Tryptophan is the most distinctive residue of this site. Three of them stand in the strands of a small bacterial protein, the YwqK family antitoxin of a *Streptomyces* toxin-antitoxin system, and each offers a broad, flat, mostly apolar face. The loops around them are more polar and carry both acids and lysines.

Target: MDVLLPERPGQGAKGSYRSDQLDGEWTWYPESDGLLQQGAFADGAQHRTWRRWHATGNLLDEGTYAMGKKTGEWVTYGTEGKEQTRKNHR

The tryptophans are Trp26, Trp28 and Trp50, with Phe41, Leu22 and Leu60 as apolar company. Glu31 and Asp33 make one loop acidic; Lys69, Lys70 and Lys87 make another edge basic. The binder is an antibody Fv, a VH and a VL domain, each numbered sequentially from its first residue.

Starting design: VH: QVQLVQSGAEVRKPGASVKVSCKASGDSFRSYTYSWVRQAPGQGLEWMGGIIPILGIANYAQAFQGRVTITANESTSTAYMELSSLRSEDTAIYYCARLNHTYYYLEYWGAGTLVTVSS VL: DIQMTQSPSTLSASIGDRVTITCRASEGDDDGLAWYQQKPGKAPKLLIYKADILESGAPSRFSGSGSGTDFTLTISSLQPDDFATYYCQQGSLLLSTFGGGTKLEIK

The predicted pose of the binder on its target:
Amino acid sequence: MDVLLPERPGQGAKGSYRSDQLDGEWTWYPESDGLLQQGAFADGAQHRTWRRWHATGNLLDEGTYAMGKKTGEWVTYGTEGKEQTRKNHR
Amino acid sequence: QVQLVQSGAEVRKPGASVKVSCKASGDSFRSYTYSWVRQAPGQGLEWMGGIIPILGIANYAQAFQGRVTITANESTSTAYMELSSLRSEDTAIYYCARLNHTYYYLEYWGAGTLVTVSS
Amino acid sequence: DIQMTQSPSTLSASIGDRVTITCRASEGDDDGLAWYQQKPGKAPKLLIYKADILESGAPSRFSGSGSGTDFTLTISSLQPDDFATYYCQQGSLLLSTFGGGTKLEIK
Repeated sequence: MDVLLPERPGQGAKGSYRSDQLDGEWTWYPESDGLLQQGAFADGAQHRTWRRWHATGNLLDEGTYAMGKKTGEWVTYGTEGKEQTRKNHR
Repeated sequence: QVQLVQSGAEVRKPGASVKVSCKASGDSFRSYTYSWVRQAPGQGLEWMGGIIPILGIANYAQAFQGRVTITANESTSTAYMELSSLRSEDTAIYYCARLNHTYYYLEYWGAGTLVTVSS
Repeated sequence: DIQMTQSPSTLSASIGDRVTITCRASEGDDDGLAWYQQKPGKAPKLLIYKADILESGAPSRFSGSGSGTDFTLTISSLQPDDFATYYCQQGSLLLSTFGGGTKLEIK
């Protein structure tokens, strides 16, 4: 039930349309000078899969956080969608 | 074009609590992370914690867990930091700052609030 | 929490010198690596973000480099205005850590 272009209640970031769990997923629609981001929090820290997008709408990067620390493979993409880097975080 | 205006200097005795405010000017208070950073005399910068007001989510540095509470009031565009069980080593300047969400640096800083803890 | 080890803690140098300050992160993330300058009685001021991007308005003699866990701030030719304390910082949406600082003094 993720919505890419939902009505915002004002300017800036907003929660996902649905989040009623302790560590539910949030969609971040930051100010015009920020990046669209999506992911979950657990105990006040970024957790599980996180994604960011270029202003063009193409994916900028994707990877996993474990309690606020990047883990596993993180991939970045150019504005046209081509993979640019791949970095493993231990 | 954001200004962060902090409350005035505080004096406290050991064992008391102190609450410092940080009023943000400009748009979209609710959408940004507001952090608290302290600096004791002659010492380095120490990140204490931060809050994202729209989410109501706060996180704290391990060293302050259990003694610090960070809150926000969206209707007044004000963030708060409360430090309890004060000790003399808590004497410091306490800064609030707003995070840039693209590259996670502290972009706007308040002028700081001196908190003095003395018996 | 991420640990940041900054060195040296104090550096003496003369005007015109090239100086280098290093920062090592326990867990590397170039995206969140920043450098700040602080003068006495003032809040810190951003110099470098994303490890190597100079903040607009910062002098071009400042540069950042590094990736992974090892990062460097360089001043190519030290000027009188550069005597200050410098901090690296690793940040994320809700977690940050500063290095211990480097006080740059006149020799």

Nothing here was tested at the bench: the structures and the outcomes alike are what a structure prediction model computes. For the starting design, the model finds no placement on the target that it trusts. Each round below applies its substitutions to the reference, meaning the best design so far.

### Round 1: VL positions 27 and 92

The substitutions are VL Glu27Val in CDR-L1, which trades an acid for a small apolar side chain, and VL Ser92Thr in CDR-L3, which adds a methyl group. The modelled interface stays level, and the reference is kept. Val27 only grazes the target's Gly68 and Lys69, and Thr92 only grazes Gln46. The reference has no trusted pose to compare with; contacts this thin probably give the model little to hold on to.

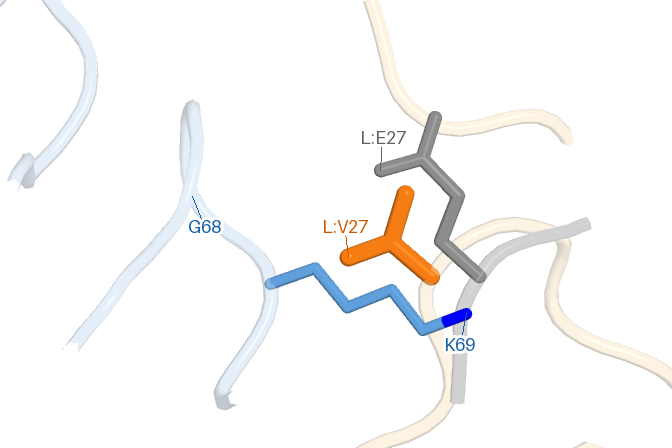
VL Glu27Val near target Gly68 and Lys69, with the old binder laid onto the new pose: old side chain gray, new one orange, target residues blue. Only one of the repeated predictions is pictured each time, with dashes for its possible hydrogen bonds; only those that persist from model to model count as bonds in the text.

### Round 2: VH positions 28, 59 and 104

Three VH loops change together: Ser28Ile in CDR-H1, Asn59Arg in CDR-H2 and Tyr104Gln in CDR-H3. In silico the outcome is again a draw, so the reference stands. Neither version settles into a reliable pose, so there are no contacts from which to judge an apolar residue at 28, a positive charge at 59 or the loss of an aromatic ring at 104.

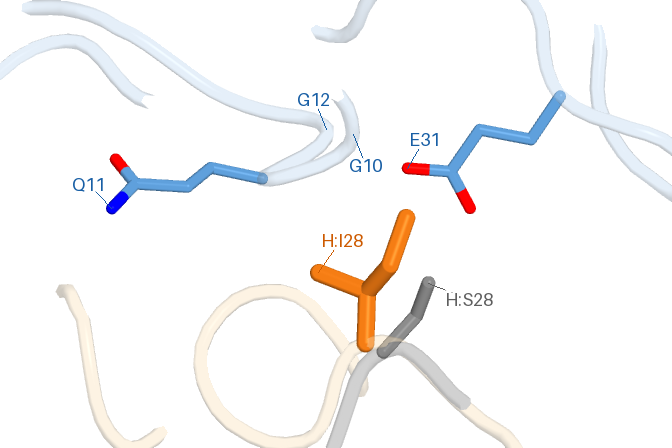
VH Ser28Ile, drawn with target Gly10, Gln11, Gly12 and Glu31.

### Round 3: VH positions 32, 55 and 102

The substitutions are VH Tyr32Glu in CDR-H1, Leu55Ile in CDR-H2 and Thr102Tyr in CDR-H3. The new design outperforms the reference by a large margin in silico and replaces it.

There is now a pose to read. The Glu32 side chain hydrogen-bonds to the backbone of target Glu31 and Ser32 and to the Ser32 side chain, although Asp33, also negative, is close by. Ile55 lies against Trp26, Trp28 and Phe41. Tyr102 packs against Asp33, Leu35 and Leu60, while its backbone hydrogen-bonds to Arg52. Polar and apolar side chains each seem to meet a matching surface, but the three arrived together and the gain cannot be divided among them.

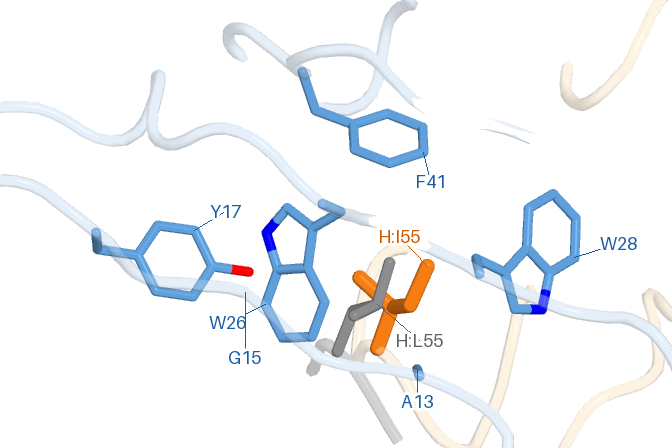
VH Leu55Ile among target Trp26, Trp28 and Phe41, with Ala13, Gly15 and Tyr17 nearby.

### Round 4: VH positions 33 and 57

VH Thr33Val in CDR-H1 replaces a hydroxyl with a methyl; VH Ile57Val in CDR-H2 removes one carbon. The modelled interface improves plainly, and both valines are carried forward.

The direct contacts hardly move. Residue 33 touches Trp28 lightly before and after, and residue 57 rests on Phe41 and Gly44 in both versions. The one addition is elsewhere, where VH Ser31 now packs against Pro30. These contacts do not account for the improvement.

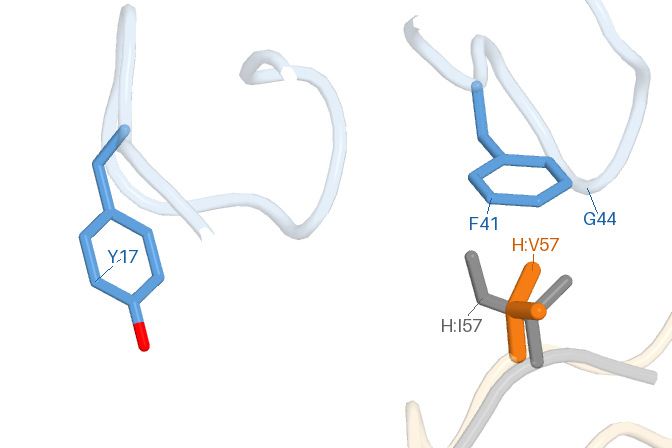
VH Ile57Val beside target Phe41 and Gly44, with Tyr17 nearby.

### Round 5: VL positions 92 and 93

Both substitutions fall in CDR-L3: VL Ser92Thr, and VL Leu93Arg, which puts a long, charged side chain in place of an apolar one. The pair underperforms the reference heavily in silico and is dropped.

In the reference, Leu93 nestles against Trp28, Gln46 and Trp50, while Ser92 makes slight contact with Gln46 and Gly68. With both changes, the model loses its trusted pose. A likely reason is that a charged group is costly to bury where leucine met two tryptophans, though Thr92 came along and its share is unknown.

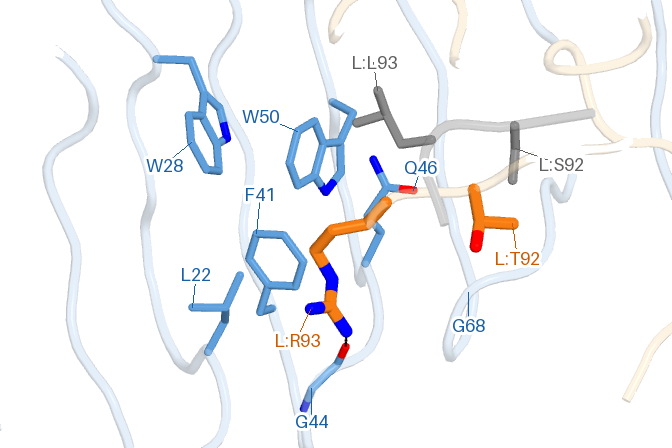
VL Leu93Arg and Ser92Thr, drawn with target Trp28, Gln46, Trp50 and neighboring residues.

### Round 6: VH positions 52, 56 and 102

VH Ile52Leu and Gly56Arg alter CDR-H2, and VH Tyr102Arg alters CDR-H3. The modelled interface is plainly better, and this design becomes the reference.

Leu52 keeps its contact with Trp28 but gives up Phe41. Arg56 lies along Tyr17, where glycine merely brushed Leu22. Arg102 holds the backbone hydrogen bond to Arg52 and the packing on Leu60, but leaves Asp33 and Leu35 and sits near the like charge of Arg52. Around them, Ile55 gains a backbone hydrogen bond to Tyr17, and both Ile55 and Val57 reach Leu22; Glu32 loses its packing on Ser32 but not its hydrogen bonds. Arginine's greater reach at 56 may help, but the round does not isolate it.

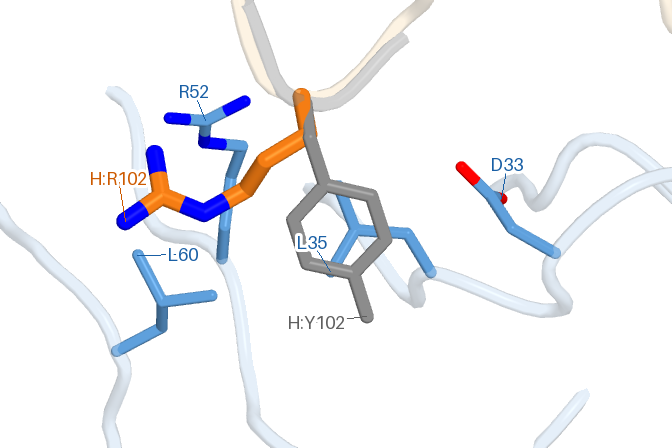
VH Tyr102Arg near target Asp33, Leu35, Arg52 and Leu60.

### Round 7: VH positions 55 and 56, VL position 92

The substitutions are VH Ile55Val and Arg56Tyr in CDR-H2, with VL Ser92Thr in CDR-L3. The modelled interface deteriorates sharply, and the reference remains.

Val55 keeps the backbone hydrogen bond to Tyr17 and its packing on Leu22, Trp26 and Phe41, but no longer reaches Trp28. Tyr56 only skims Tyr17, which Arg56 had covered. Thr92 moves to Tyr65, and two VL contacts vanish: Ile2 on Lys69 and Leu95 on Gly68. Valine's smaller size fits the loss of Trp28, but that one contact seems too little to explain so large a drop.

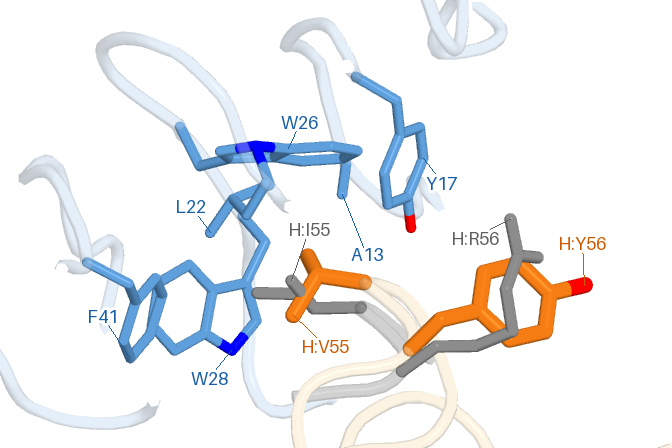
VH Ile55Val and Arg56Tyr, drawn with target Tyr17, Leu22, Trp26, Trp28 and Phe41.

### Round 8: VH positions 31, 58 and 102

VH Ser31Thr in CDR-H1 and Ala58Thr in CDR-H2 are small additions; VH Arg102Tyr in CDR-H3 swaps a charge for an aromatic ring. The computed result is on a par with the reference, which is retained.

Thr31 gives up Pro30, keeps its side-chain hydrogen bond to the Glu31 backbone and adds a backbone hydrogen bond to Trp28. Residue 58 just meets Gly44 either way. Tyr102 packs on Leu35 and Leu60, keeps the backbone hydrogen bond to Arg52 and removes the like charge. Position 102 perhaps tolerates both side chains because its backbone bond survives the exchange.

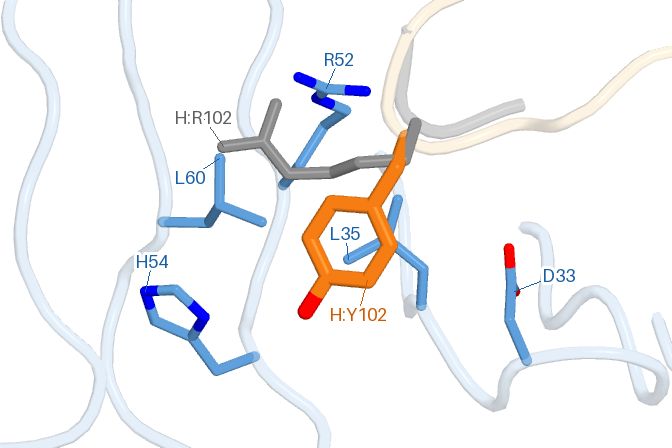
VH Arg102Tyr near target Leu35, Arg52 and Leu60, with Asp33 and His54 nearby.

### Round 9: VH positions 31, 32 and 56

The substitutions are VH Ser31Thr and Glu32Tyr in CDR-H1, with VH Arg56Gly in CDR-H2. This version falls far behind the reference in silico and is discarded.

Thr31 stays on Pro30 but loses its hydrogen bond to the Glu31 backbone. Tyr32 makes only glancing contact with Ser32 and Asp33, where Glu32 had hydrogen-bonded to Ser32 through both backbone and side chain. Gly56 has no lasting contact. Elsewhere, VH Arg30 loses its bond to the Gln11 backbone and Ile55 its backbone bond to Tyr17, while His101 trades packing on Pro30 for a hydrogen bond to Gln37. The wide loss of polar contacts fits the decline, without singling out one substitution.

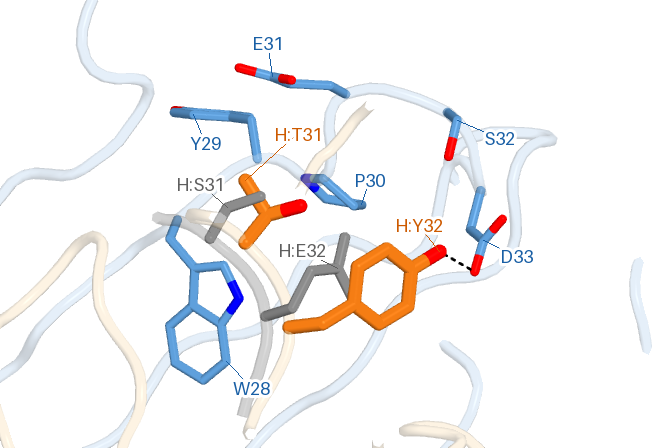
VH Ser31Thr and Glu32Tyr facing the target loop from Trp28 to Asp33.

### Round 10: VH positions 28, 54 and 98

Three side chains are shortened: VH Ser28Ala in CDR-H1, Ile54Val in CDR-H2 and Arg98Ser in CDR-H3. The modelled interface is much worse, and the reference holds.

Ala28 has only a faint contact with Glu31, on which Ser28 packed. Val54 stays on Ala13 but leaves Gly12. Ser98 loses the light touch that Arg98 had on Ser32. On the VL side, Ile2 leaves Lys69 and Leu95 leaves Gly68. Shorter side chains plausibly cover less surface, yet these modest losses do not explain the size of the fall.

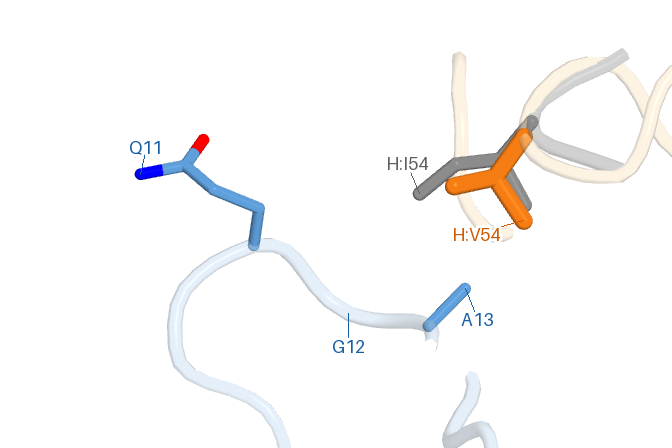
VH Ile54Val against target Gly12 and Ala13, with Gln11 nearby.

### Round 11: VH position 102, VL positions 94 and 95

VH Arg102Ile in CDR-H3 is joined by VL Leu94Tyr and Leu95Glu in CDR-L3. In silico the design does far worse than the reference and is not kept.

Before the change, Arg102 has its backbone hydrogen bond to Arg52 and packs on Leu60, Leu94 lies on Phe41, and Leu95 rests on Gly68. Afterward there is no dependable pose, so no new contacts can be read. Glutamate is a poor stand-in for leucine in apolar packing, which may contribute, but the three changes cannot be separated.

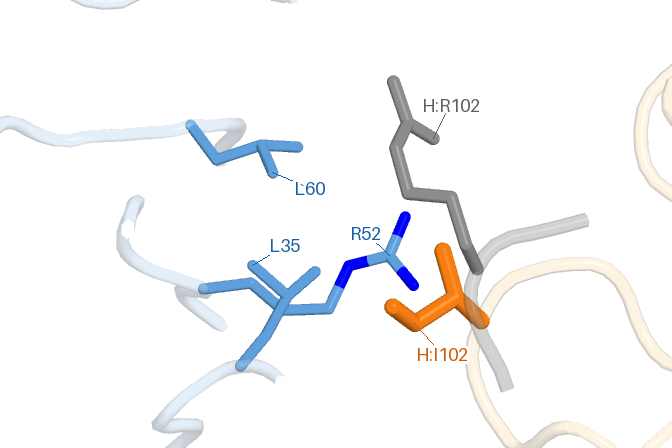
VH Arg102Ile near target Leu35, Arg52 and Leu60.

### Round 12: VH positions 28 and 55

VH Ser28Gly removes a side chain in CDR-H1, and VH Ile55Thr puts a hydroxyl into an apolar position of CDR-H2. The modelled interface deteriorates greatly, and the reference is unchanged.

Thr55 keeps only Trp26, losing Leu22, Trp28, Phe41 and the backbone hydrogen bond to Tyr17, which neighboring Ile54 takes up. Gly28 is left with a marginal contact to Glu31. Ser31 also leaves Pro30 and His101 leaves Trp28, while Tyr104 now packs on Arg52. Threonine is smaller and more polar than isoleucine, which suits an apolar cluster less well; Gly28 may add to the damage.

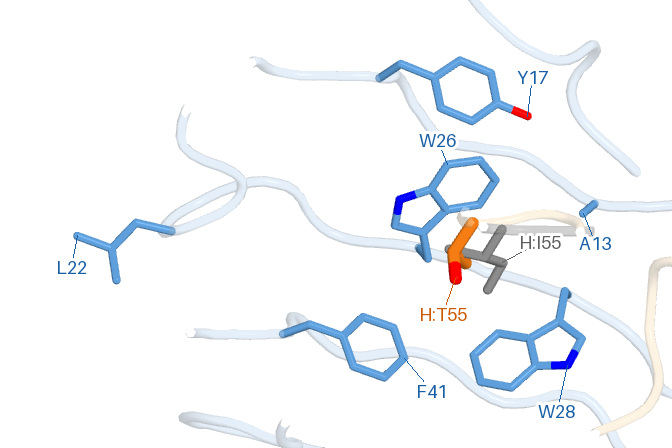
VH Ile55Thr, drawn with target Tyr17, Leu22, Trp26, Trp28 and Phe41.

### Round 13: VH positions 55 and 104, VL position 28

The substitutions are VH Ile55Ser in CDR-H2, VH Tyr104Trp in CDR-H3 and VL Gly28Met in CDR-L1. The design underperforms the reference by a wide margin in silico and goes no further.

The whole pose shifts. Ser55 retains only Leu22. Trp104 packs on Arg52, where Tyr104 had a side-chain hydrogen bond. Met28 packs on Lys87 but loses glycine's backbone hydrogen bond to His89. Ile54 partly stands in, packing on Trp26 and bonding to Tyr17 through its backbone, while Arg30 loses Gln11. Serine is small and polar, a weak substitute for isoleucine here, but any of the three could have moved the pose.

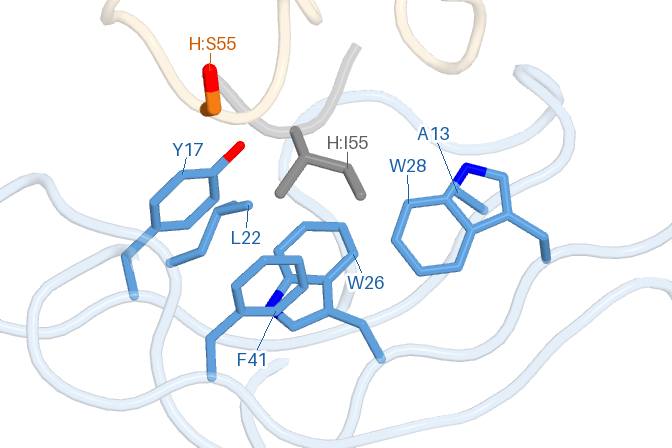
VH Ile55Ser, drawn with target Tyr17, Leu22, Trp26, Trp28 and Phe41.

### Round 14: VH positions 31, 32 and 102

VH Ser31Thr and Glu32Tyr in CDR-H1 are combined with VH Arg102Tyr in CDR-H3. The computed interface is plainly worse, and the reference stays in place.

Thr31 keeps both contacts of Ser31. Tyr102 again packs on Leu35 and Leu60 with its backbone bond to Arg52. Tyr32 packs on Pro30 and hydrogen-bonds to the Ser32 side chain, but loses the bond to the Ser32 backbone; VL Ile2 also leaves Lys69. Since Thr31 and Tyr102 were neutral alongside Thr58 in round 8, suspicion falls on Tyr32, without proof.

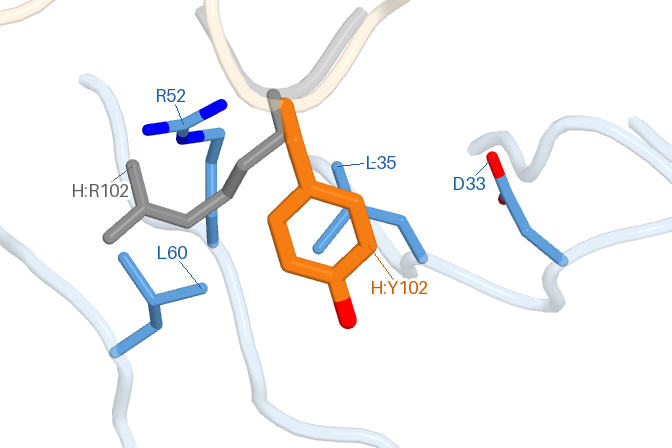
VH Arg102Tyr near target Leu35, Arg52 and Leu60, with Asp33 nearby.

### Round 15: VH positions 32, 56 and 102

VH Glu32Tyr, Arg56Gly and Arg102Tyr change one residue in each VH loop. The modelled interface again loses ground plainly, and the reference is retained.

Tyr32 packs on Pro30 and hydrogen-bonds to the side chains of Ser32 and Asp33, but not to the Ser32 backbone. Gly56 leaves Tyr17 uncovered. Tyr102 makes the same contacts as in round 8. Glycine has no side chain to replace arginine's packing, a plausible part of the loss, though Tyr32 may matter as much.

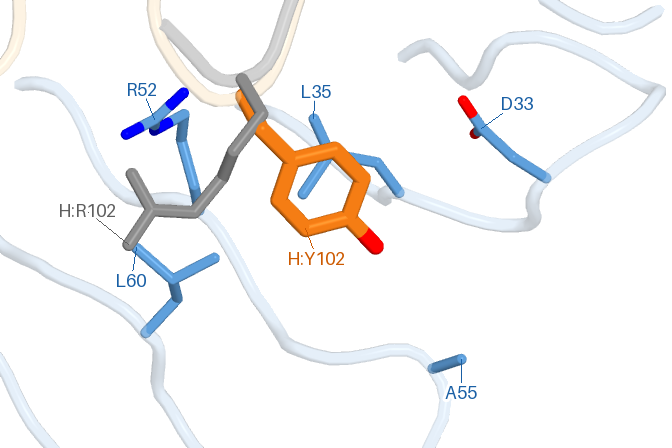
VH Arg102Tyr near target Leu35, Arg52 and Leu60, with Asp33 and Ala55 nearby.

### What this target wants from a binder

The best design overall is the one from round 6. It differs from the start by seven VH substitutions: Tyr32Glu, Thr33Val, Ile52Leu, Leu55Ile, Gly56Arg, Ile57Val and Thr102Arg. Its predicted interface is confident and far better than that of the start.

Final design: VH: QVQLVQSGAEVRKPGASVKVSCKASGDSFRSEVYSWVRQAPGQGLEWMGGILPIIRVANYAQAFQGRVTITANESTSTAYMELSSLRSEDTAIYYCARLNHRYYYLEYWGAGTLVTVSS VL: DIQMTQSPSTLSASIGDRVTITCRASEGDDDGLAWYQQKPGKAPKLLIYKADILESGAPSRFSGSGSGTDFTLTISSLQPDDFATYYCQQGSLLLSTFGGGTKLEIK

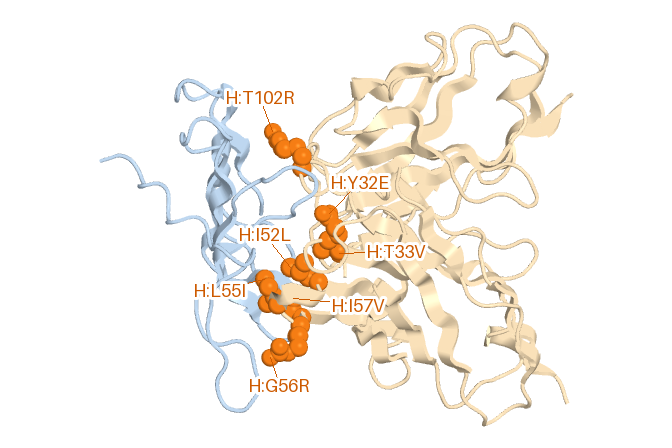
The whole modelled complex, target pale blue and binder pale orange, with the side chains that differ from the start as orange spheres.

The predictions favor an apolar center. VH position 55 wants isoleucine, which meets Leu22, Trp26, Trp28 and Phe41; valine, threonine and serine all came with large losses, always in company. VH Leu52 and Val57 and VL Leu93 and Leu94 extend this surface. Arginine at VL 93 is best avoided, as is polar substitution at VH 55.

At the acidic loop, VH position 32 favors glutamate, whose side chain can hydrogen-bond to Ser32 despite nearby Asp33. Tyrosine fell short there three times, never alone. VH position 56 favors arginine over Tyr17, with tyrosine and glycine faring worse in mixed rounds. VH position 102 accepts arginine or tyrosine, both keeping the backbone bond to Arg52; isoleucine appeared only in a design that lost its pose.

On the basic edge, VL Asp29 and Asp31 form modelled salt bridges with Lys70, and Asp30 with Lys87. Acids suit these lysines by charge, but none of the three was varied, so their importance is inferred. VL Ser92Thr never accompanied a gain.